# Nanobody mutations against a Shewanella phage tail assembly protein

The target was a phage tail assembly protein from an unclassified Shewanella, possibly a single domain of it.

Target sequence: MSKNTVITLVNPIKRGDTEIKEITLTKPTAGHLRGLKTANVVELDFDSHKKLVPRLTDLTEAEFLSLDVEDVLTIQTEVAGFFVASKLSQLA

Starting nanobody: DVQLVESGGGLVQPGGSLRLSCAASESIASIKIMAWYRQGPGEQRELVAVIILNDKTFYADSVKGRFTISRDNAKNMVYLLMSNLRPEDTAVYYCNRFLGEPWGQGTQVTVSS

Modelled complex:
Amino acid sequence: MSKNTVITLVNPIKRGDTEIKEITLTKPTAGHLRGLKTANVVELDFDSHKKLVPRLTDLTEAEFLSLDVEDVLTIQTEVAGFFVASKLSQLA
Amino acid sequence: DVQLVESGGGLVQPGGSLRLSCAASESIASIKIMAWYRQGPGEQRELVAVIILNDKTFYADSVKGRFTISRDNAKNMVYLLMSNLRPEDTAVYYCNRFLGEPWGQGTQVTVSS
Repeated sequence: MSKNTVITLVNPIKRGDTEIKEITLTKPTAGHLRGLKTANVVELDFDSHKKLVPRLTDLTEAEFLSLDVEDVLTIQTEVAGFFVASKLSQLA
Repeated sequence: DVQLVESGGGLVQPGGSLRLSCAASESIASIKIMAWYRQGPGEQRELVAVIILNDKTFYADSVKGRFTISRDNAKNMVYLLMSNLRPEDTAVYYCNRFLGEPWGQGTQVTVSS
């Protein structure tokens, strides 16, 4: 059972003639983490999240890089949150 | 390595409140995820509360609505405000970075009539 998180951007970005106002963030699997270190992801390493976020959303890397910093931090926090929630569910 | 010193524990009656403090020996401002854990008698250490940056928080179901984690990077402190305490909250409480080591001595919380 997979849980997706919807993030409303404070600062929408353009995609052609439309705007991206929301990001749907898919729960990471082992496949999404290929080539990445979990320690870097939970430490909010920017280069790790630059690679990971396009695997978890329909954003391209270029679109991710065009986000306002506030929205990047929100997305990074939600990504790290999947790891925290997973750890809490293991203890339940 | 950063040493973490927990304090603020004690004996409290059911329904009472305590605020635990975690003082770090070095700056924790660069540590993105801080957590409180606890270990009850005969139990394994369990994750209780987590804070990502100074923003998003997570709680074990058993403490949700009763415990509040916070951090003050300027003071190099992490806090756990515990309210409506129950006997099953009796444990040694530890703070650490999420999934981190090593562990401090912890602070004992005992909830008993």

The site was largely helical, taking in target residues Val42 to Leu44 and a stretch from Leu73 to Leu91. Numbering runs sequentially along each chain, without an antibody scheme. All structures and outcomes here were model predictions, unverified by experiment. Mutated residues always belong to the binder, and their contact partners to the target.

## Step 1

Alanine went in place of Phe58, which lay against Gly81, Val84 and Leu88, and lysine in place of Tyr59, which grazed Leu88. The target was predicted to find this binder a far looser partner. Ala58 only brushed Val84 and Leu88, while Lys59 still grazed Leu88. Lost hydrophobic packing at 58 was the likely cause, though the mutations were not separated.

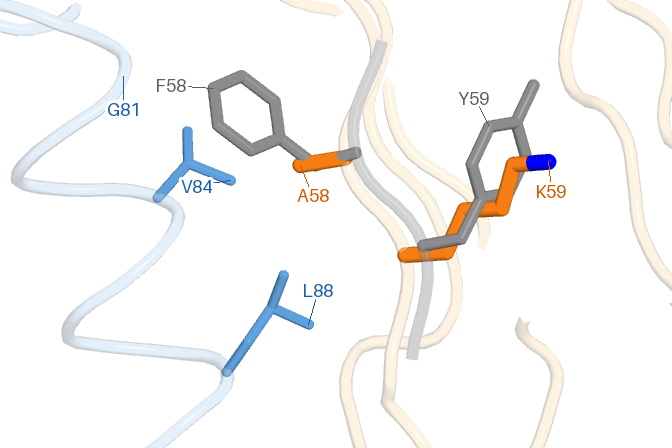
Alanine in place of Phe58 and lysine in place of Tyr59 near Gly81, Val84 and Leu88, with old side chains gray, new ones orange and target residues blue. Only one of the repeated predictions is pictured each time, with dashes for its possible hydrogen bonds; only those that persist from model to model count as bonds in the text.

## Step 2

Valine went in place of Lys32, a CDR1 residue resting on Glu43 and Leu44. Predicted binding was flat against the starting design, which was kept. Val32 retained both contacts, suggesting that the positive charge was dispensable.

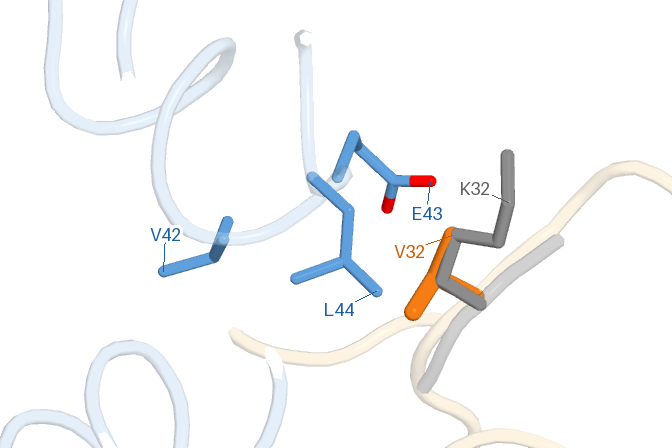
Valine in place of Lys32, beside Val42, Glu43 and Leu44.

## Step 3

Alanine went in place of Lys32 (on Glu43 and Leu44), proline in place of Leu53 (on Leu44), and arginine in place of Phe58 (on Gly81, Val84 and Leu88). With these introduced, binding was predicted to weaken. Ala32 kept its partners and added a backbone hydrogen bond to Glu43, but Pro53 made only glancing contacts and Arg58 held just Val84. A charge probably suited that nonpolar patch poorly, though proline may also have contributed.

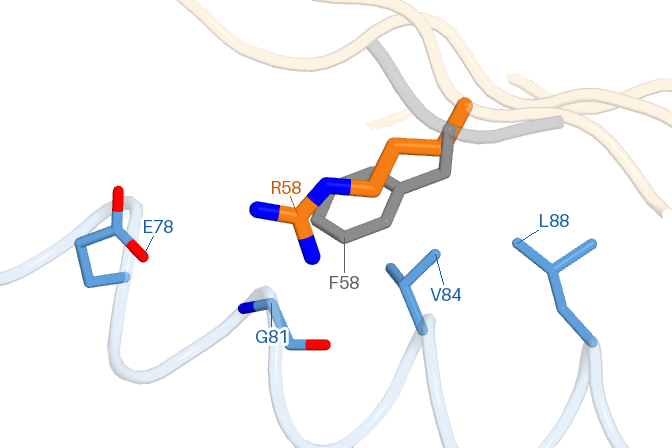
Arginine in place of Phe58, with Glu78, Gly81, Val84 and Leu88.

## Step 4

Tyrosine went in place of Ile33, which touched Val42. Modelled binding was severely impaired. Yet Tyr33 hydrogen-bonded to the Val42 backbone and added Ala80 and Val84. These contacts did not explain the loss; the ring may have been too bulky.

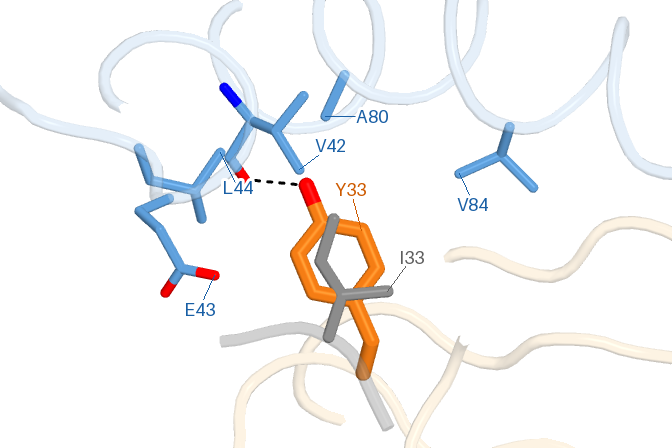
Tyrosine in place of Ile33, among Val42, Glu43, Leu44, Ala80 and Val84.

## Step 5

Leucine went in place of Ile52, which sat on Thr77 and Ala80. The target was expected to find this a looser partner. Leu52 lost Ala80, while Lys32 left Leu44, Ile33 left Val42 and Lys56 left Thr77. In this setting, the altered branching apparently unsettled neighboring packing.

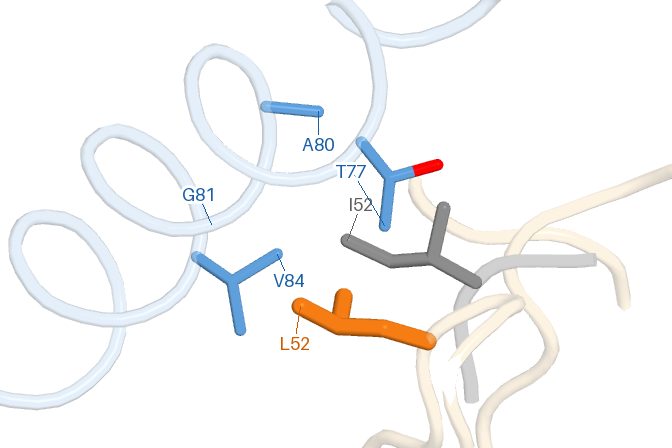
Leucine in place of Ile52, facing Thr77, Ala80, Gly81 and Val84.

## Step 6

Isoleucine went in place of Leu53 (on Leu44), and methionine in place of Phe98, a CDR3 residue against Phe83, Val84 and Lys87. Computed binding went down. Ile53 moved to Leu73, Met98 merely skimmed Val42 and Lys87, and Leu99 lost Lys87. Losing the broad aromatic face plausibly contributed.

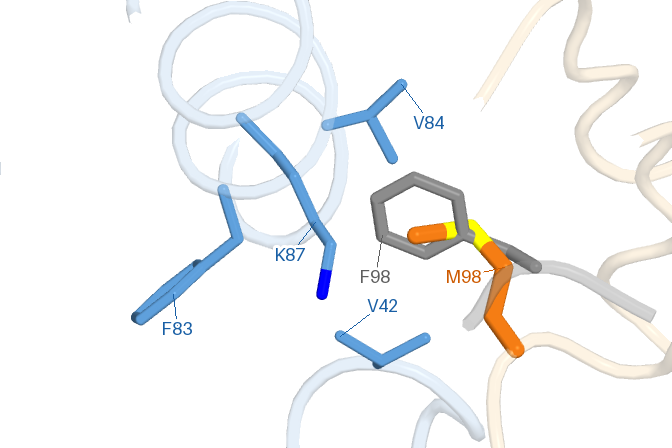
Methionine in place of Phe98, near Val42, Phe83, Val84 and Lys87.

## Step 7

Asparagine went in place of Ile52 (on Thr77 and Ala80), and tryptophan in place of Tyr59 (grazing Leu88). Binding was predicted to weaken sharply. The model could not place the binder reliably, so no new contacts could be read and neither mutation singled out.

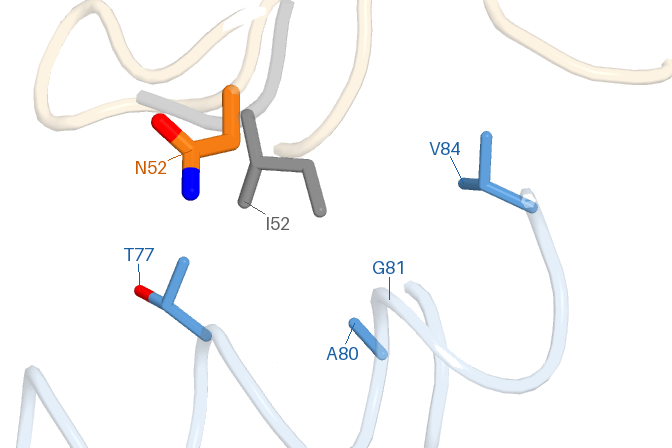
Asparagine in place of Ile52, overlaid on the earlier pose near Thr77, Ala80, Gly81 and Val84.

## Step 8

Arginine went in place of Lys32 (on Glu43 and Leu44), leucine in place of Ile33 (on Val42), and arginine in place of Tyr59 (grazing Leu88). Predicted binding was preserved, and the starting design stayed. Arg32 added a backbone hydrogen bond to Glu43, Leu33 added Ala80, and Arg59 remained peripheral. The original contacts survived, which probably explained the tolerance.

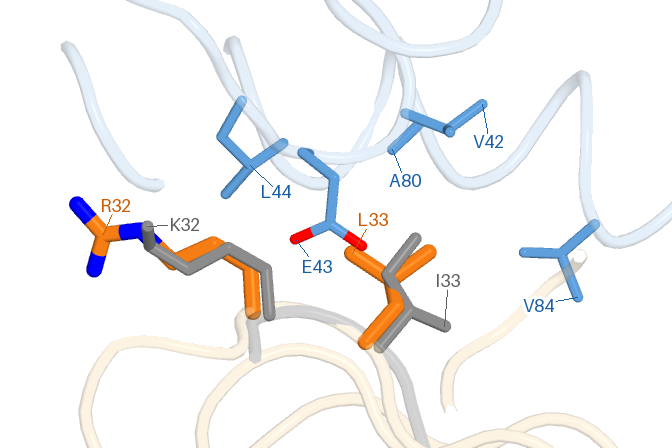
Arginine in place of Lys32 and leucine in place of Ile33, with Val42, Glu43, Leu44, Ala80 and Val84.

## Step 9

Tryptophan went in place of Ile33 (on Val42), glutamine in place of Lys56 (on Thr77 and salt-bridged to Glu78), and lysine in place of Phe98 (on Phe83, Val84 and Lys87). The target was predicted to find this a much looser partner. No trustworthy pose emerged. Crowding at 33, the missing salt bridge and a like charge near Lys87 were all possible causes.

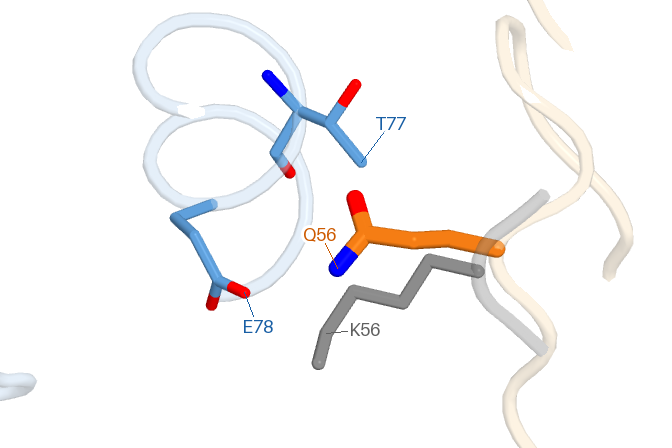
Glutamine in place of Lys56, overlaid on the earlier pose beside Thr77 and Glu78.

## Step 10

Serine went in place of Phe98, whose ring met Phe83, Val84 and Lys87. Modelled binding fell steeply. Ser98 lost all of these and only brushed Glu43, from which Lys32 withdrew. A small polar side chain apparently could not replace the ring's hydrophobic packing.

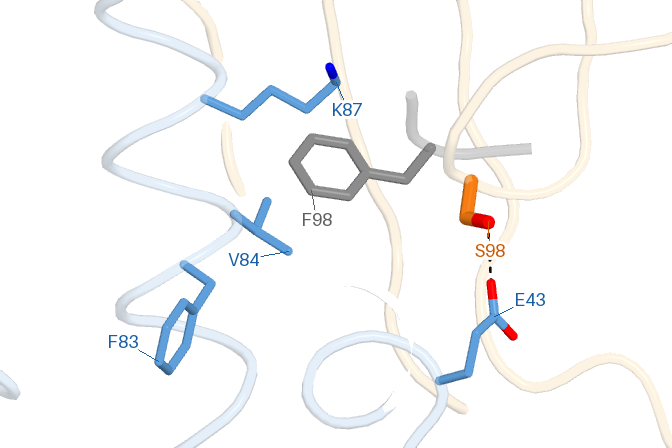
Serine in place of Phe98, with Glu43, Phe83, Val84 and Lys87.

## Step 11

Leucine went in place of Phe58, which covered Gly81, Val84 and Leu88. Binding was expected to stay about the same, and the mutation was not kept. Leu58 held Val84 and Leu88, and Ile33 gained Val84. Hydrophobic bulk seemed sufficient here, even without a ring.

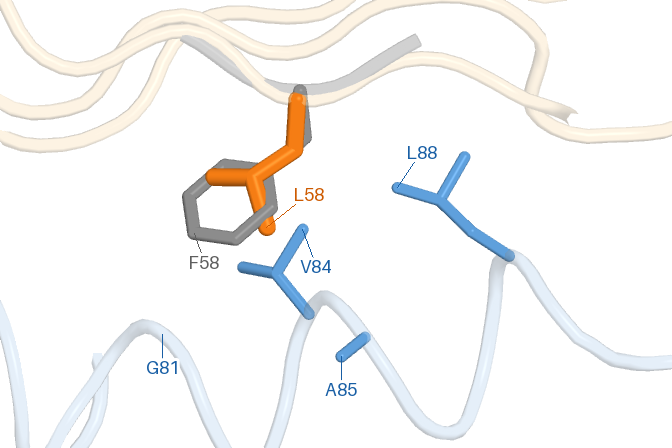
Leucine in place of Phe58, over Gly81, Val84, Ala85 and Leu88.

## Step 12

Methionine went in place of Phe58, the residue over Gly81, Val84 and Leu88. Predicted binding improved, making this the best design so far. Met58 kept those contacts and added Ala85. Its flexible, unbranched chain probably followed the helix surface more closely than phenylalanine or leucine.

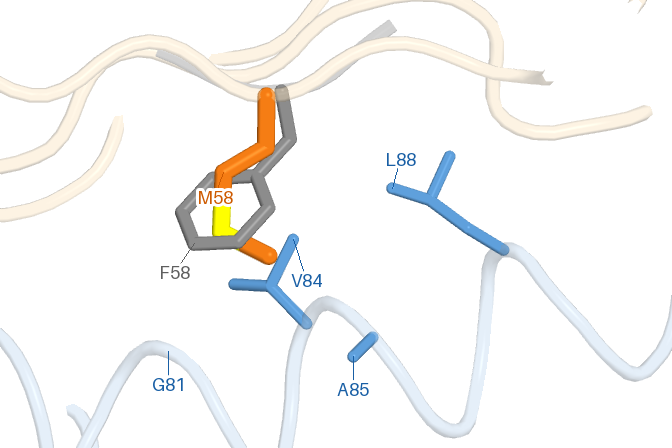
Methionine in place of Phe58, over Gly81, Val84, Ala85 and Leu88.

## Step 13

On the Met58 design, asparagine went in place of Leu53 (on Leu44), and leucine in place of Phe98 (now on Val42, Phe83, Val84 and Lys87). The target was expected to hold this partner more loosely. Asn53 hydrogen-bonded to Thr77, but Leu98 lost Phe83 and Val84, and Met58 lost Leu88. The new bond apparently could not offset the reduced packing.

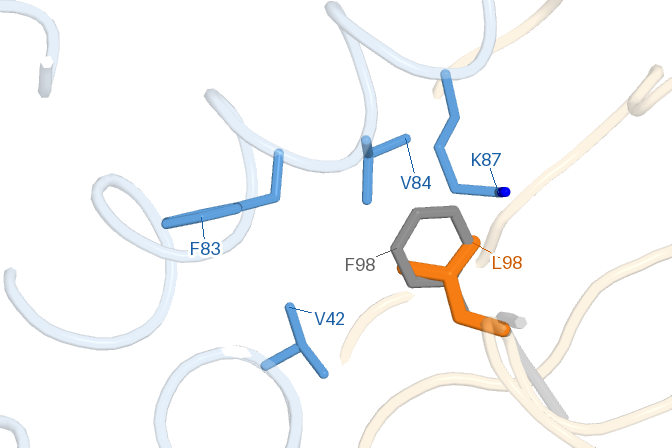
Leucine in place of Phe98, near Val42, Phe83, Val84 and Lys87.

## Step 14

Proline went in place of Leu53, which leaned on Leu44. Computed binding was down against the best design so far. Pro53 met Leu73 instead, while Ile52 lost Ala80, Lys56 lost Thr77 and Met58 lost Leu88. Proline's constrained backbone may have repositioned CDR2 unfavorably alongside these neighbors.

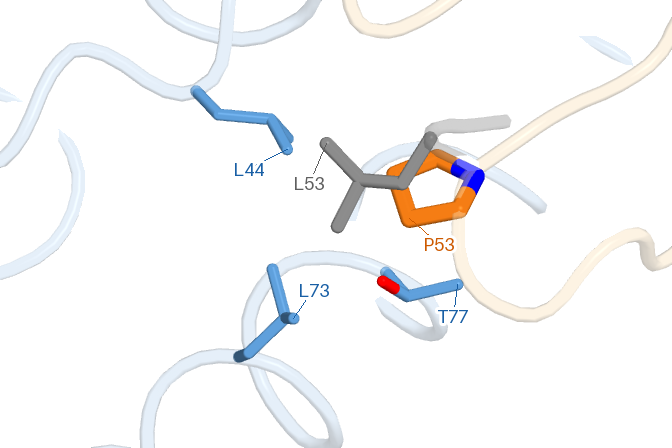
Proline in place of Leu53, with Leu44, Leu73 and Thr77.

## Step 15

Alanine went in place of Lys32, which touched Leu44 and Glu43 and hydrogen-bonded to the Glu43 backbone, and leucine in place of Ile33 (on Val42). Binding was predicted to improve, and both mutations joined Met58. Ala32 kept Leu44, Leu33 spanned Val42, Leu44 and Ala80, and binder Arg97 formed a salt bridge with Glu43, although Met58 lost Leu88. Shortening residue 32 may have opened Glu43 to Arg97, but neither mutation was tested alone.

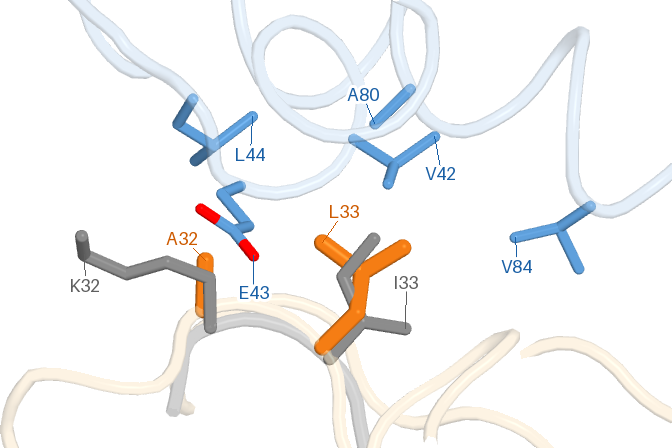
Alanine in place of Lys32 and leucine in place of Ile33, with Val42, Glu43, Leu44, Ala80 and Val84.

## Step 16

Phenylalanine went in place of Leu33 (on Val42, Leu44 and Ala80), and isoleucine in place of Phe98 (on Val42, Phe83, Val84 and Lys87). Modelled binding was greatly impaired. The binder shifted, leaving Phe33 on Ala80 and Val84 and Ile98 on Val84 and Lys87, while binder residues 52, 53 and 56 shed contacts. Both crowding at 33 and the missing ring at 98 were plausible causes.

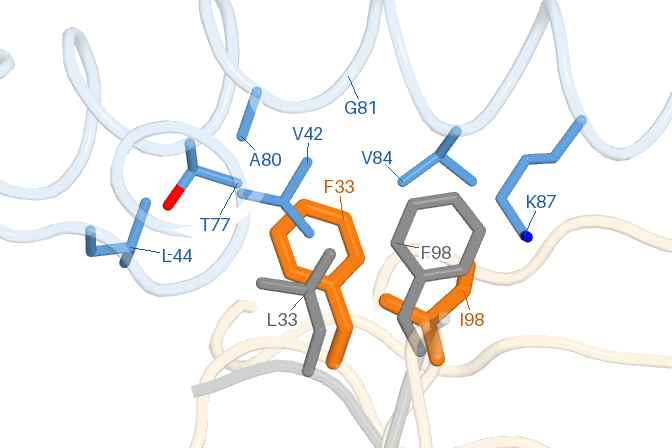
Phenylalanine in place of Leu33 and isoleucine in place of Phe98, with Val42, Leu44, Ala80, Val84 and Lys87.

## Step 17

Leucine went in place of Met34 (no lasting target contact), leucine in place of Ile52 (on Thr77 and Ala80), and proline in place of Leu53 (on Leu44). The target was predicted to find this a tighter partner, and all three were carried forward. Leu52 touched Thr77, Pro53 touched Leu73, Leu34 stayed off the interface, and Leu33 lost Val42. The contacts did not explain the gain. Leu52 and Pro53 had each fared worse alone, so their pairing, Leu34 or the altered CDR1 may have mattered.

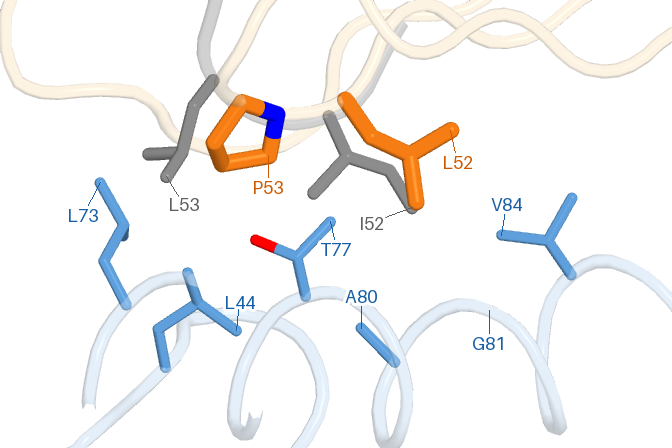
Leucine in place of Ile52 and proline in place of Leu53, with Leu44, Leu73, Thr77 and Ala80.

## Step 18

Methionine went in place of Leu33 (on Ala80), phenylalanine in place of Tyr59 (grazing Leu88), and lysine in place of Leu99 (on Val42 and Lys87). Predicted binding went down against the best design so far. Met33 added Val42 and Val84, Phe59 remained peripheral, and binder Tyr37 hydrogen-bonded to Lys87. Lys99 traded its packing for a salt bridge with Glu43, perhaps a poor exchange, though its effect was not isolated.

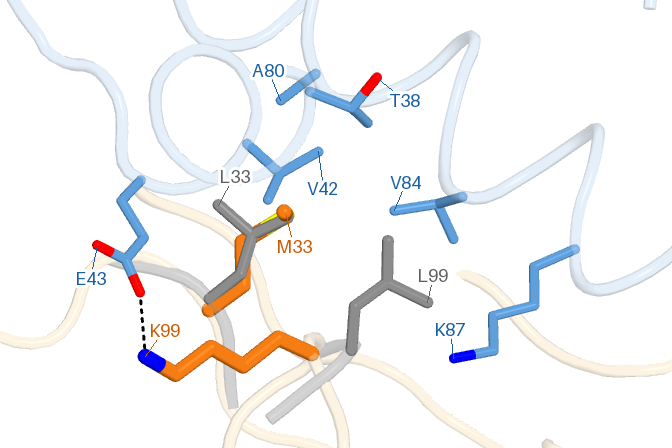
Methionine in place of Leu33 and lysine in place of Leu99, with Val42, Glu43, Ala80, Val84 and Lys87.

## What the predictions favored

The best design came from step 17 and carried Ala32, Leu33, Leu34, Leu52, Pro53 and Met58. Its predicted binding was far better than at the start, with a confidently modelled interface.

Final nanobody: DVQLVESGGGLVQPGGSLRLSCAASESIASIALLAWYRQGPGEQRELVAVILPNDKTMYADSVKGRFTISRDNAKNMVYLLMSNLRPEDTAVYYCNRFLGEPWGQGTQVTVSS

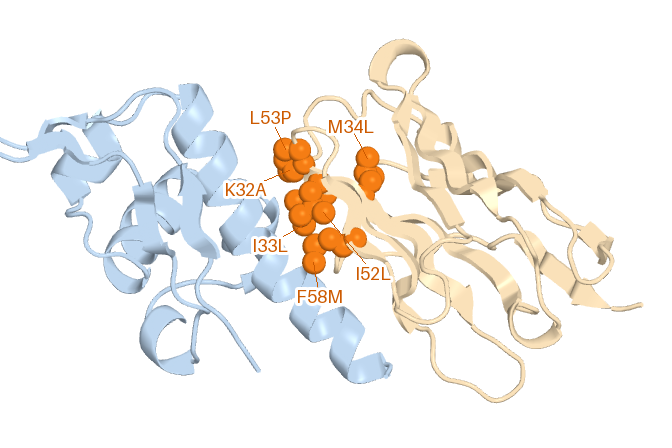
The final complex, with the target pale blue, the binder pale orange and side chains differing from the start as orange spheres.

The predictions favored mainly hydrophobic coverage of the target's Leu73 to Leu91 stretch. Binder position 98 preferred phenylalanine against Val42, Phe83, Val84 and Lys87, flanked by Leu99. Position 58 did best with flexible methionine over Gly81, Val84 and Ala85, while framework Leu47 and CDR2 Val50 covered nearby surface. In CDR1, small Ala32 with aliphatic Leu33 suited Leu44 and Ala80. Binder Lys56 and Arg97 supplied salt bridges to Glu78 and Glu43, though neither was tested alone.

The predictions argued against aromatic rings at 33, replacing Phe98 and, less directly, tiny or charged residues at 58. Leu52 and Pro53 were favored only together, alongside Leu34 and the earlier mutations, and are best avoided as lone changes.